# Tuning a nanobody against a DUF86 domain-containing protein

Target, a DUF86 domain-containing protein from Micrococcales: MPALLADIARFAASARRVTARGHARFVDPDDDEQRRIARSLVVDLSSAADRLPASFRDARPEIDWSGIRAVRNYVAHDYDGTDMEVLWRVVAVEFPRIADALSA

Starting nanobody: QVQLQESGGGLVQAGGSLRLSCAVSGITASNYNMYWYRQAPGKQRELVAIIERDGTTTYADSAKGRFTISRDNTKNTVYLQMDNLKPEDTAVYYCNAGRMIDDYWGQGTQVTVSS

Predicted structure:
């Protein structure tokens, strides 16, 4: 379990770096690098979150666990149709808050 | 059925103030991160302000010090107080509710700031 929490913290740190590079770069139609990183982070963070014990997740209902799984499925099944603004907000707003909640 | 209804837009002289409202139905606004965006003609939609589920607020540089986002949970309504308005603030303003993949938009309200 400590290793999974450390992994989530590391993925959230990557999300903060994507955010710091700016929204304009994230949505640039000629440069999909940041969006590719974001998709990878969605997969990685959601996989680590799923591997946490159910009792640990149940103790933290303020974290939207089902939403984390839903975004993973969204990215996996709607790759070409993924809304880049939804992806941006997941990376820029949701993931950092999840990591903060887990470190408290 | 989720609906976000913006109101409070209009024509105002530079230096003036407006208060936009976003009435939310079908969801509880405090369970979502609430956003104001704006889009001027010929420009990309841009983020103006965020109020997160926990009440944390964030502002775009163009809005800092002039605009205030707030939420009234008893009315299920989100506000954008806009002070010291400038012609550059002329745009359609949109309310958005976001939570993971959930993404709900209002229809927008026009704000026009004359010099």
């Amino acid at each position: 379990m400590p290793a999974l929490l450390a992994d989530i913290a590391r993925f959230a740190a990557s999300a903060r770096r994507v955010t710091a590079r700016g929204h304009a770069r994230f949505v640039d139609p000629d440069d999909d690098e940041q969006r590719r990183i974001a998709r990878s982070l969605v997969v990685d963070l959601s996989s680590a979150a799923d591997r946490l014990p159910a009792s640990f997740r149940d103790a933290r209902p303020e974290i939207d666990w089902s939403g984390i799984r839903a975004v993973r499925n969204y990215v996996a099944h709607d790759y070409d149709g993924t809304d880049m603004e939804v992806l941006w907000r997941v990376v820029a707003v949701e993931f950092p808050r999840i990591a903060d909640a887990l470190s408290a | 059925q989720v609906q976000l209804q913006e109101s409070g837009g209009g024509l105002v002289q530079a230096g003036g103030s407006l208060r936009l409202s976003c009435a939310v139905s079908g969801i509880t606004a405090s369970n979502y991160n609430m956003y104001w965006y704006r889009q001027a003609p010929g420009k990309q939609r841009e983020l103006v302000a965020i109020i997160e589920r926990d009440g944390t607020t964030t502002y775009a540089d163009s809005a800092k010090g002039r605009f205030t986002i707030s939420r009234d949970n008893t009315k299920n309504t989100v506000y954008l107080q806009m002070d010291n308005l400038k012609p550059e603030d002329t745009a359609v303003y949109y309310c958005n509710a976001g939570r993971m993949i959930d993404d709900y938009w209002g229809q927008g309200t026009q704000v026009t700031v004359s010099s």

The mostly helical site combines nonpolar target residues, including Val71, Tyr74 and Val93, with charged ones, including Asp64, Arg89, Glu94 and Arg97. Numbering is sequential along each chain and follows no antibody scheme.

All structures and binding outcomes here are computed, not measured. Each round changes the current lead, the best nanobody so far.

## CDR3 and its neighbors

Round 1 makes G98A + M100F + D102E. The binder's Met100 lies against target Asp64, Gly67, Ile68 and Glu94, while its Gly98 and Asp102 only graze the site. Is the variant predicted to hold on as well as before?

No, far less well. No reliable binding arrangement emerges, possibly because a rigid ring fits poorly where flexible methionine sits.

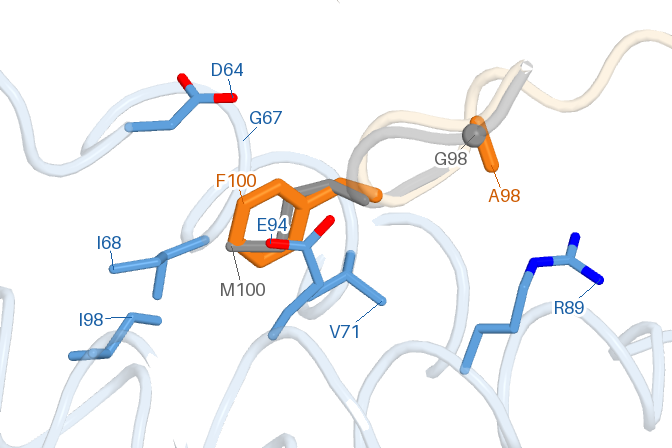
M100F and G98A near target Gly67, Ile68 and Glu94, with old side chains gray, new ones orange and target residues blue. In every panel, a dashed line is a polar contact in that particular model; the discussion ignores those that don't recur across predictions.

Round 2 tries R53K + M100L + I101R. Besides Met100, this replaces Arg53, salt-bridged to target Glu94, and Ile101, resting on target Ala70, Val71 and Tyr74. Keep or toss?

Toss; predicted binding falls sharply, and placement is uncertain. Arginine's charge probably suits that nonpolar patch badly.

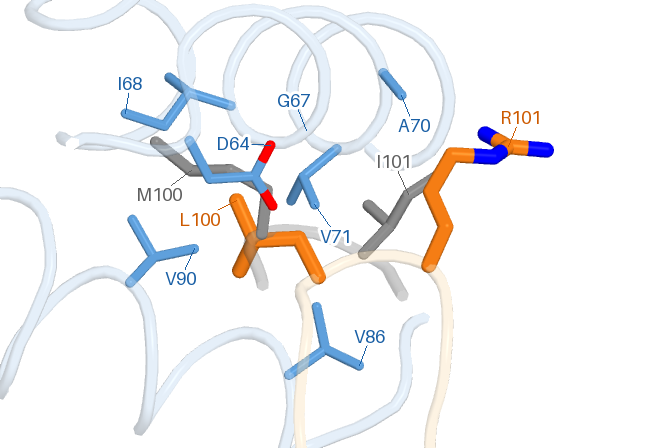
M100L and I101R near target Ile68, Ala70 and Val71.

N33L + G98E + I101V alters Gly98, Ile101 and CDR1's Asn33, which hydrogen-bonds to target Glu94. Does this raise, lower or preserve predicted binding?

It lowers it greatly, leaving no dependable complex. The new glutamate may crowd the loop or repel target Glu94.

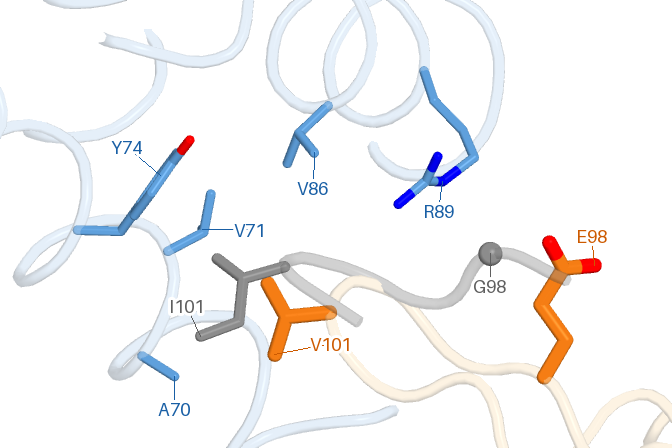
I101V and G98E near target Val71, Tyr74 and Arg89.

## Around the target's Arg89 and Val93

Round 4 makes Y35F + E52D + D103L. Binder Tyr35 leans on target Arg89, while binder Glu52 and Asp103 form salt bridges with target Arg97 and Arg89, respectively. Does predicted binding rise?

It doesn't; it drops steeply, with no clear docking. Shortening one acid and removing the other may disrupt both bridges.

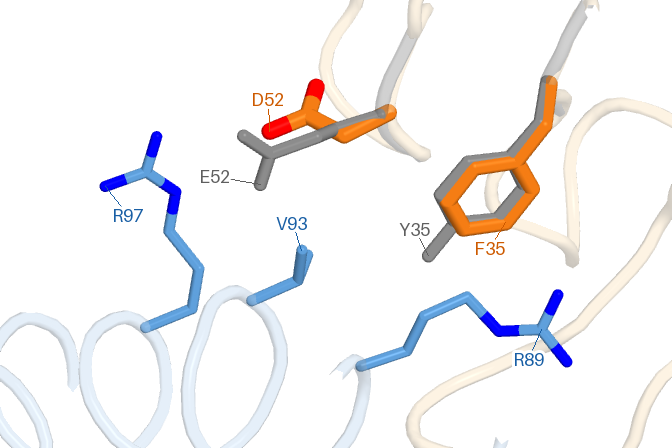
E52D and Y35F, overlaid on the earlier complex, near target Arg89, Val93 and Arg97.

N33F + Y35L + D102Q replaces Asn33, the hydrogen-bond partner of target Glu94, and two residues touching target Arg89. Where should the variant rank against the current lead?

Above it in predicted binding, so all three changes carry forward. Binder Phe33 covers target Val93 and Glu94, Leu35 stays against target Arg89, and Gln102 hydrogen-bonds to that arginine through its backbone. Framework Tyr37, Gln44 and Leu47 gain contacts with target Glu85, Val27 and His23, although binder Arg53 loses its salt bridge. Broader packing may explain the gain, but no single change can be credited.

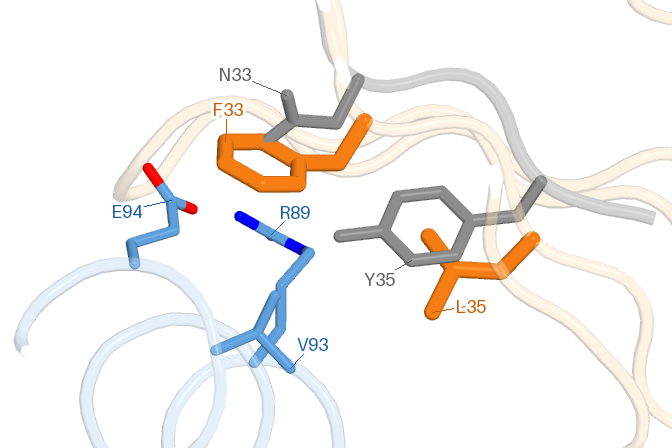
N33F and Y35L near target Arg89, Val93 and Glu94.

Round 6 tries G98E + M100V + Q102G. Binder Gly98 brushes target Arg89, to which the other two hydrogen-bond through their backbones. Is the modelled grip as good as before?

No, it is much weaker, and the orientation is unresolved. Valine's shorter reach and glycine's flexibility could unsettle the loop.

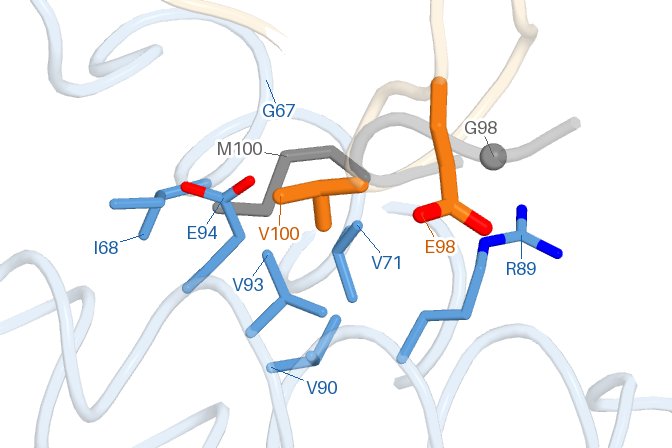
M100V and G98E near target Ile68, Arg89 and Glu94.

L35W + E52T + R53Y replaces residues that respectively touch target Arg89, pair with target Arg97 and hydrogen-bond to target Glu62's backbone. Keep or toss?

Toss; computed binding is far worse, without a convincing fit. Tryptophan may be too bulky, and threonine cannot form a salt bridge.

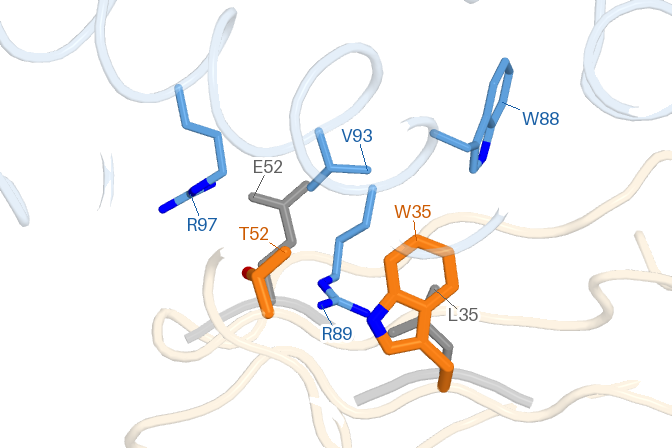
L35W and E52T near target Trp88, Arg89 and Arg97.

## The target's Val71 patch and surrounding charges

Round 8 makes I50L + I101M + D103R. Binder Ile50 touches target Val93, Ile101 covers the target's Val71 patch, and Asp103 pairs with target Arg89 near target Asp83. Does predicted binding rise, fall or hold?

It falls heavily, with no trustworthy placement. Repulsion from target Arg89 plausibly outweighs any attraction between the new arginine and target Asp83.

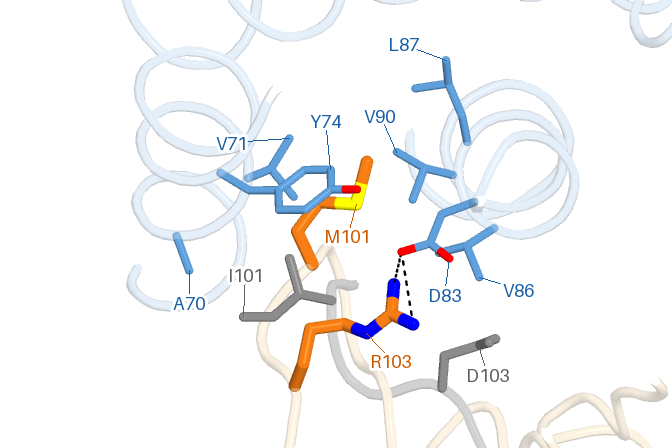
I101M and D103R near target Val71, Tyr74 and Asp83.

T56R + G98S + I101D changes Ile101 on that patch, plus Thr56 and Gly98, which skim target Arg97 and Arg89. Does it raise predicted binding?

No, it lowers it severely, and the complex is poorly defined. Burying aspartate against nonpolar side chains is probably costly.

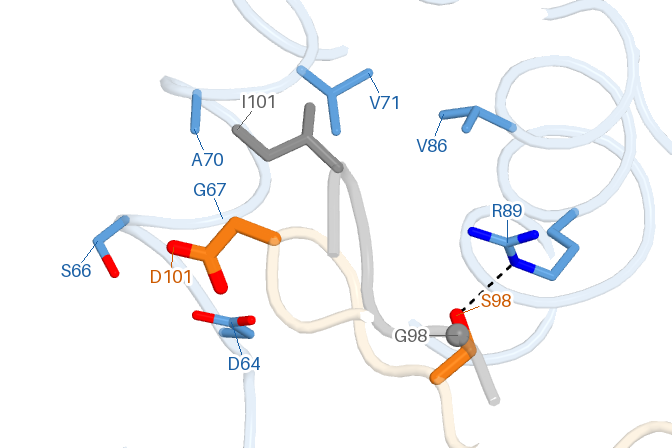
I101D and G98S near target Ala70, Val71 and Arg89.

Round 10 tries F33Y + G98A + D103N. Binder Phe33 rests on target Val93 and Glu94, Gly98 grazes target Arg89, and Asp103 pairs with that arginine. How should the variant rank?

Far below the current lead in predicted binding. Binder Tyr33 keeps the same partners and Ala98 meets target Arg89, but Asn103 retains only packing against target Val86. The missing salt bridge may contribute, along with contacts lost by binder Gln44, Leu47 and Ile50.

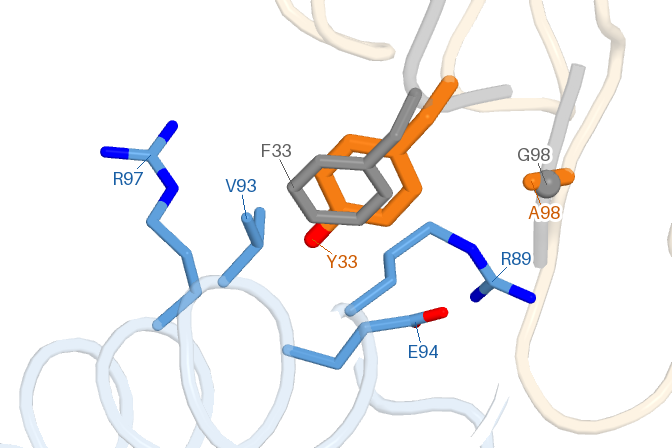
F33Y and G98A near target Arg89, Val93 and Glu94.

F33N + L35Y + I101L restores two starting residues at positions touching target Val93 and Arg89, and swaps the isoleucine on the Val71 patch for its isomer. Is the variant expected to hold on equally well?

No, less well. Binder Leu101 reaches the same patch, and Asn33 and Arg53 regain their bonds to target Glu94. However, binder Gln44, Leu47 and Ile50 again lose contacts, which may outweigh those gains.

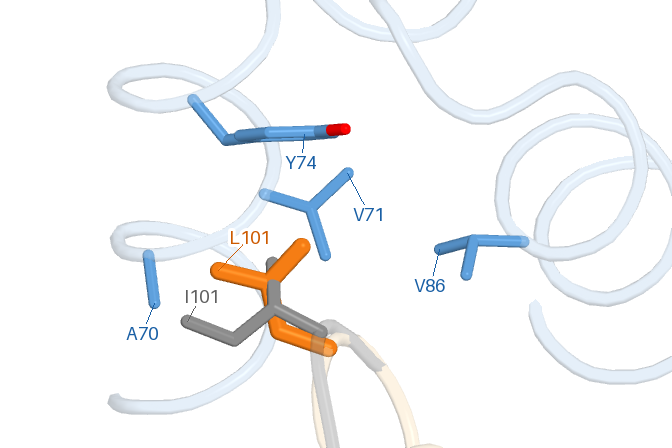
I101L near target Ala70, Val71 and Tyr74.

## From the target's Asp64 to Arg97

Round 12 makes T56E + R99S + M100A. Binder Thr56 skims target Arg97, Arg99 pairs with target Asp64, and Met100 nestles against target Gly67, Ile68, Val90 and Glu94. Keep or toss?

Toss; predicted binding is much poorer, with no settled arrangement. Removing a salt bridge and most of methionine's side chain probably costs too much.

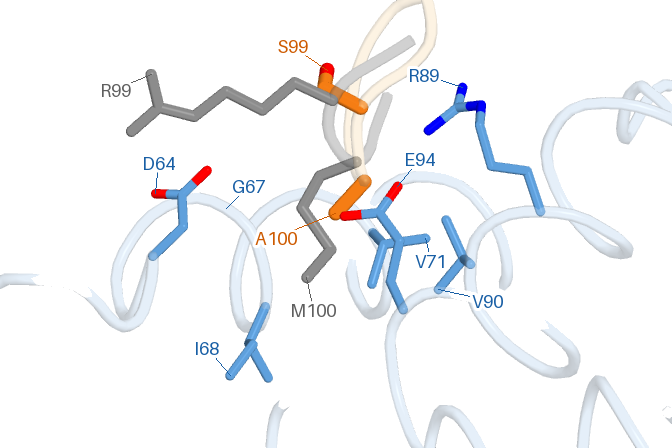
M100A and R99S, overlaid on the earlier complex, near target Asp64, Gly67 and Ile68.

F33L + G98R + D103S replaces the ring on target Val93, the glycine beside target Arg89 and that arginine's acidic partner. Is predicted binding raised, lowered or preserved?

It is greatly lowered, and docking is unreliable. Adding positive charge near target Arg89 while removing an acid likely creates repulsion.

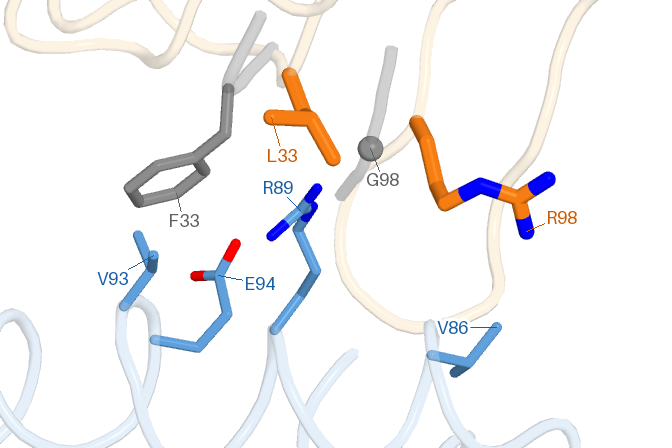
F33L and G98R near target Arg89, Val93 and Glu94.

Round 14 tries G98A + I101K + Q102N. Binder Ile101 sits on the target's Val71 patch, while the other two meet target Arg89. Does computed binding improve?

It doesn't; it worsens sharply, leaving the nanobody's position in doubt. This is consistent with the patch disfavoring charge, though the accompanying changes may contribute.

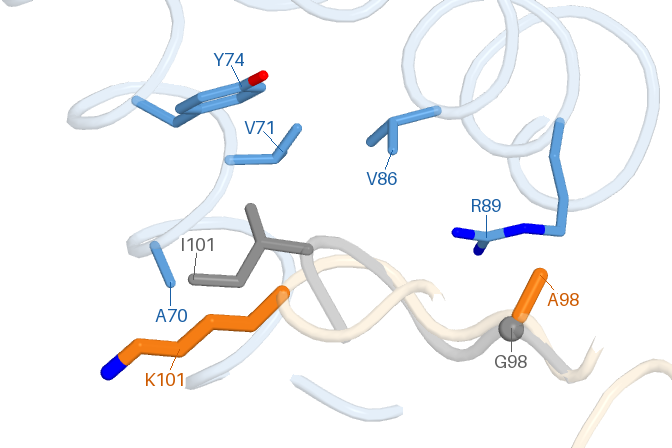
I101K and G98A, overlaid on the earlier complex, near target Val71, Tyr74 and Arg89.

F33I + T56K + Q102F alters Phe33 on target Val93 and Glu94, Thr56 beside target Arg97, and Gln102, whose backbone bonds to target Arg89. Where should this variant rank?

Above the current lead in predicted binding, so all three changes stay. Binder Ile33 touches target Arg89 as well as Val93 and Glu94, and Phe102 preserves the backbone bond. Isoleucine may fit this surface better, but its effect is not isolated. Binder Lys56 sits near the like-charged target Arg97, a contact that does not explain the gain.

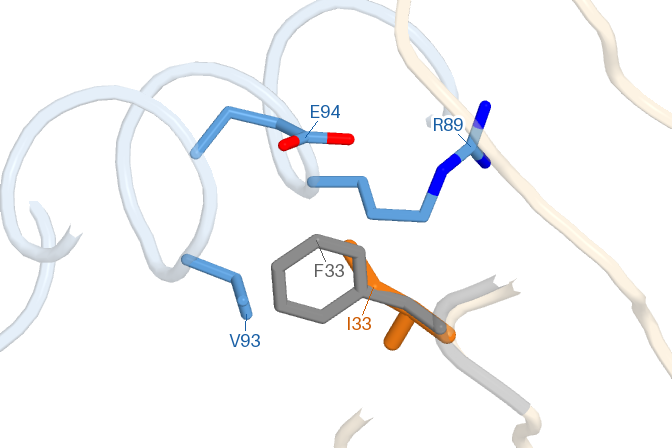
F33I near target Arg89, Val93 and Glu94.

Round 16 makes E52P + G98Y + I101P. Binder Glu52 engages target Val93 and Arg97, Gly98 brushes target Arg89 and Glu94, and Ile101 covers the Val71 patch. Is the predicted hold as strong as before?

No, it is far weaker. The nanobody docks differently, with Pro52 on target Tyr74, Asp83 and Val86, Tyr98 on target Arg89, and Pro101 lacking a steady partner. The prolines may distort both loops.

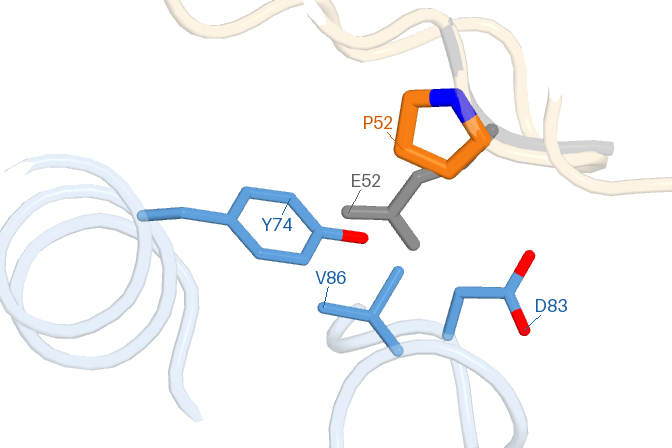
E52P, with the two binders superimposed, near target Tyr74, Asp83 and Val86.

I33L + M100G + D103Q replaces Ile33 on target Arg89, Val93 and Glu94, Met100 around target Gly67 and Ile68, and Asp103, paired with target Arg89. Keep or toss?

Toss; predicted binding worsens. Binder Leu33 no longer reaches target Glu94, Gly100 makes only glancing contacts, and Gln103 hydrogen-bonds to target Asp83 and Arg89. These bonds apparently cannot offset the lost packing and charge pairing.

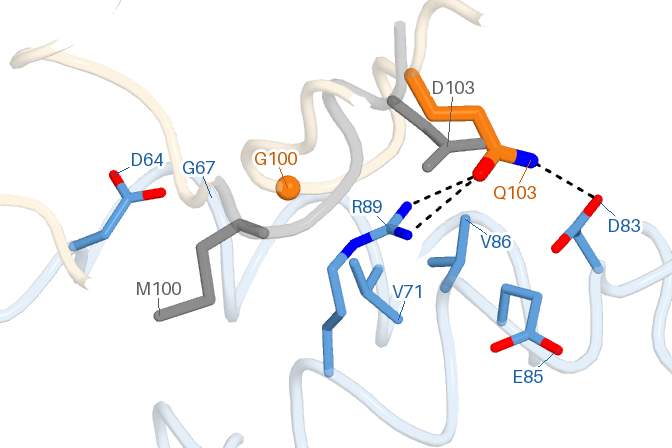
M100G and D103Q near target Gly67, Asp83 and Arg89.

## What this target wants

The best design comes from round 15 and is predicted to bind far better than the start. It carries N33I + Y35L + T56K + D102F.

Final nanobody: QVQLQESGGGLVQAGGSLRLSCAVSGITASNYIMLWYRQAPGKQRELVAIIERDGKTTYADSAKGRFTISRDNTKNTVYLQMDNLKPEDTAVYYCNAGRMIFDYWGQGTQVTVSS

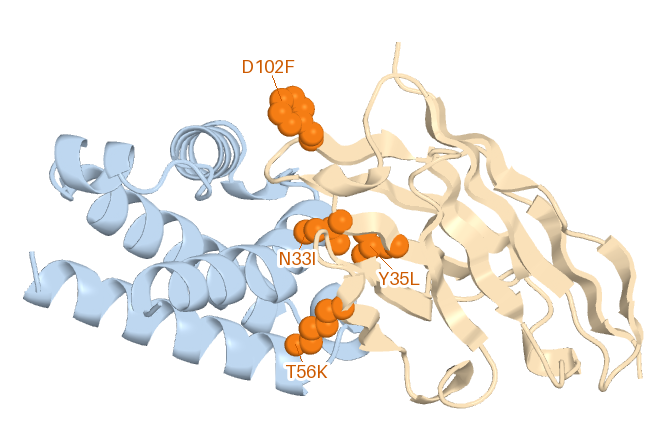
The final complex, with the target pale blue, the binder pale orange and side chains that differ from the start as orange spheres.

The predictions favor a CDR3 with flexible, nonpolar Met100 against target Gly67 and Ile68, and Ile101 on target Ala70, Val71 and Tyr74. Around them, binder Glu52, Arg53, Arg99 and Asp103 supply opposite charges to target Arg97, Glu94, Asp64 and Arg89, respectively. Framework Tyr37, Gln44, Leu47 and Trp105 extend the interface.

Both predicted gains place a hydrophobic residue at binder position 33, phenylalanine or isoleucine, alongside Leu35. Binder position 102 bonds through its backbone and accommodates glutamine or phenylalanine.

Because changes always come in groups, advice on single positions remains an inference. Within that limit, the predictions favor a binder that avoids enlarging Gly98, replacing Met100, putting charge at position 101 or giving up the acids at 52 and 103.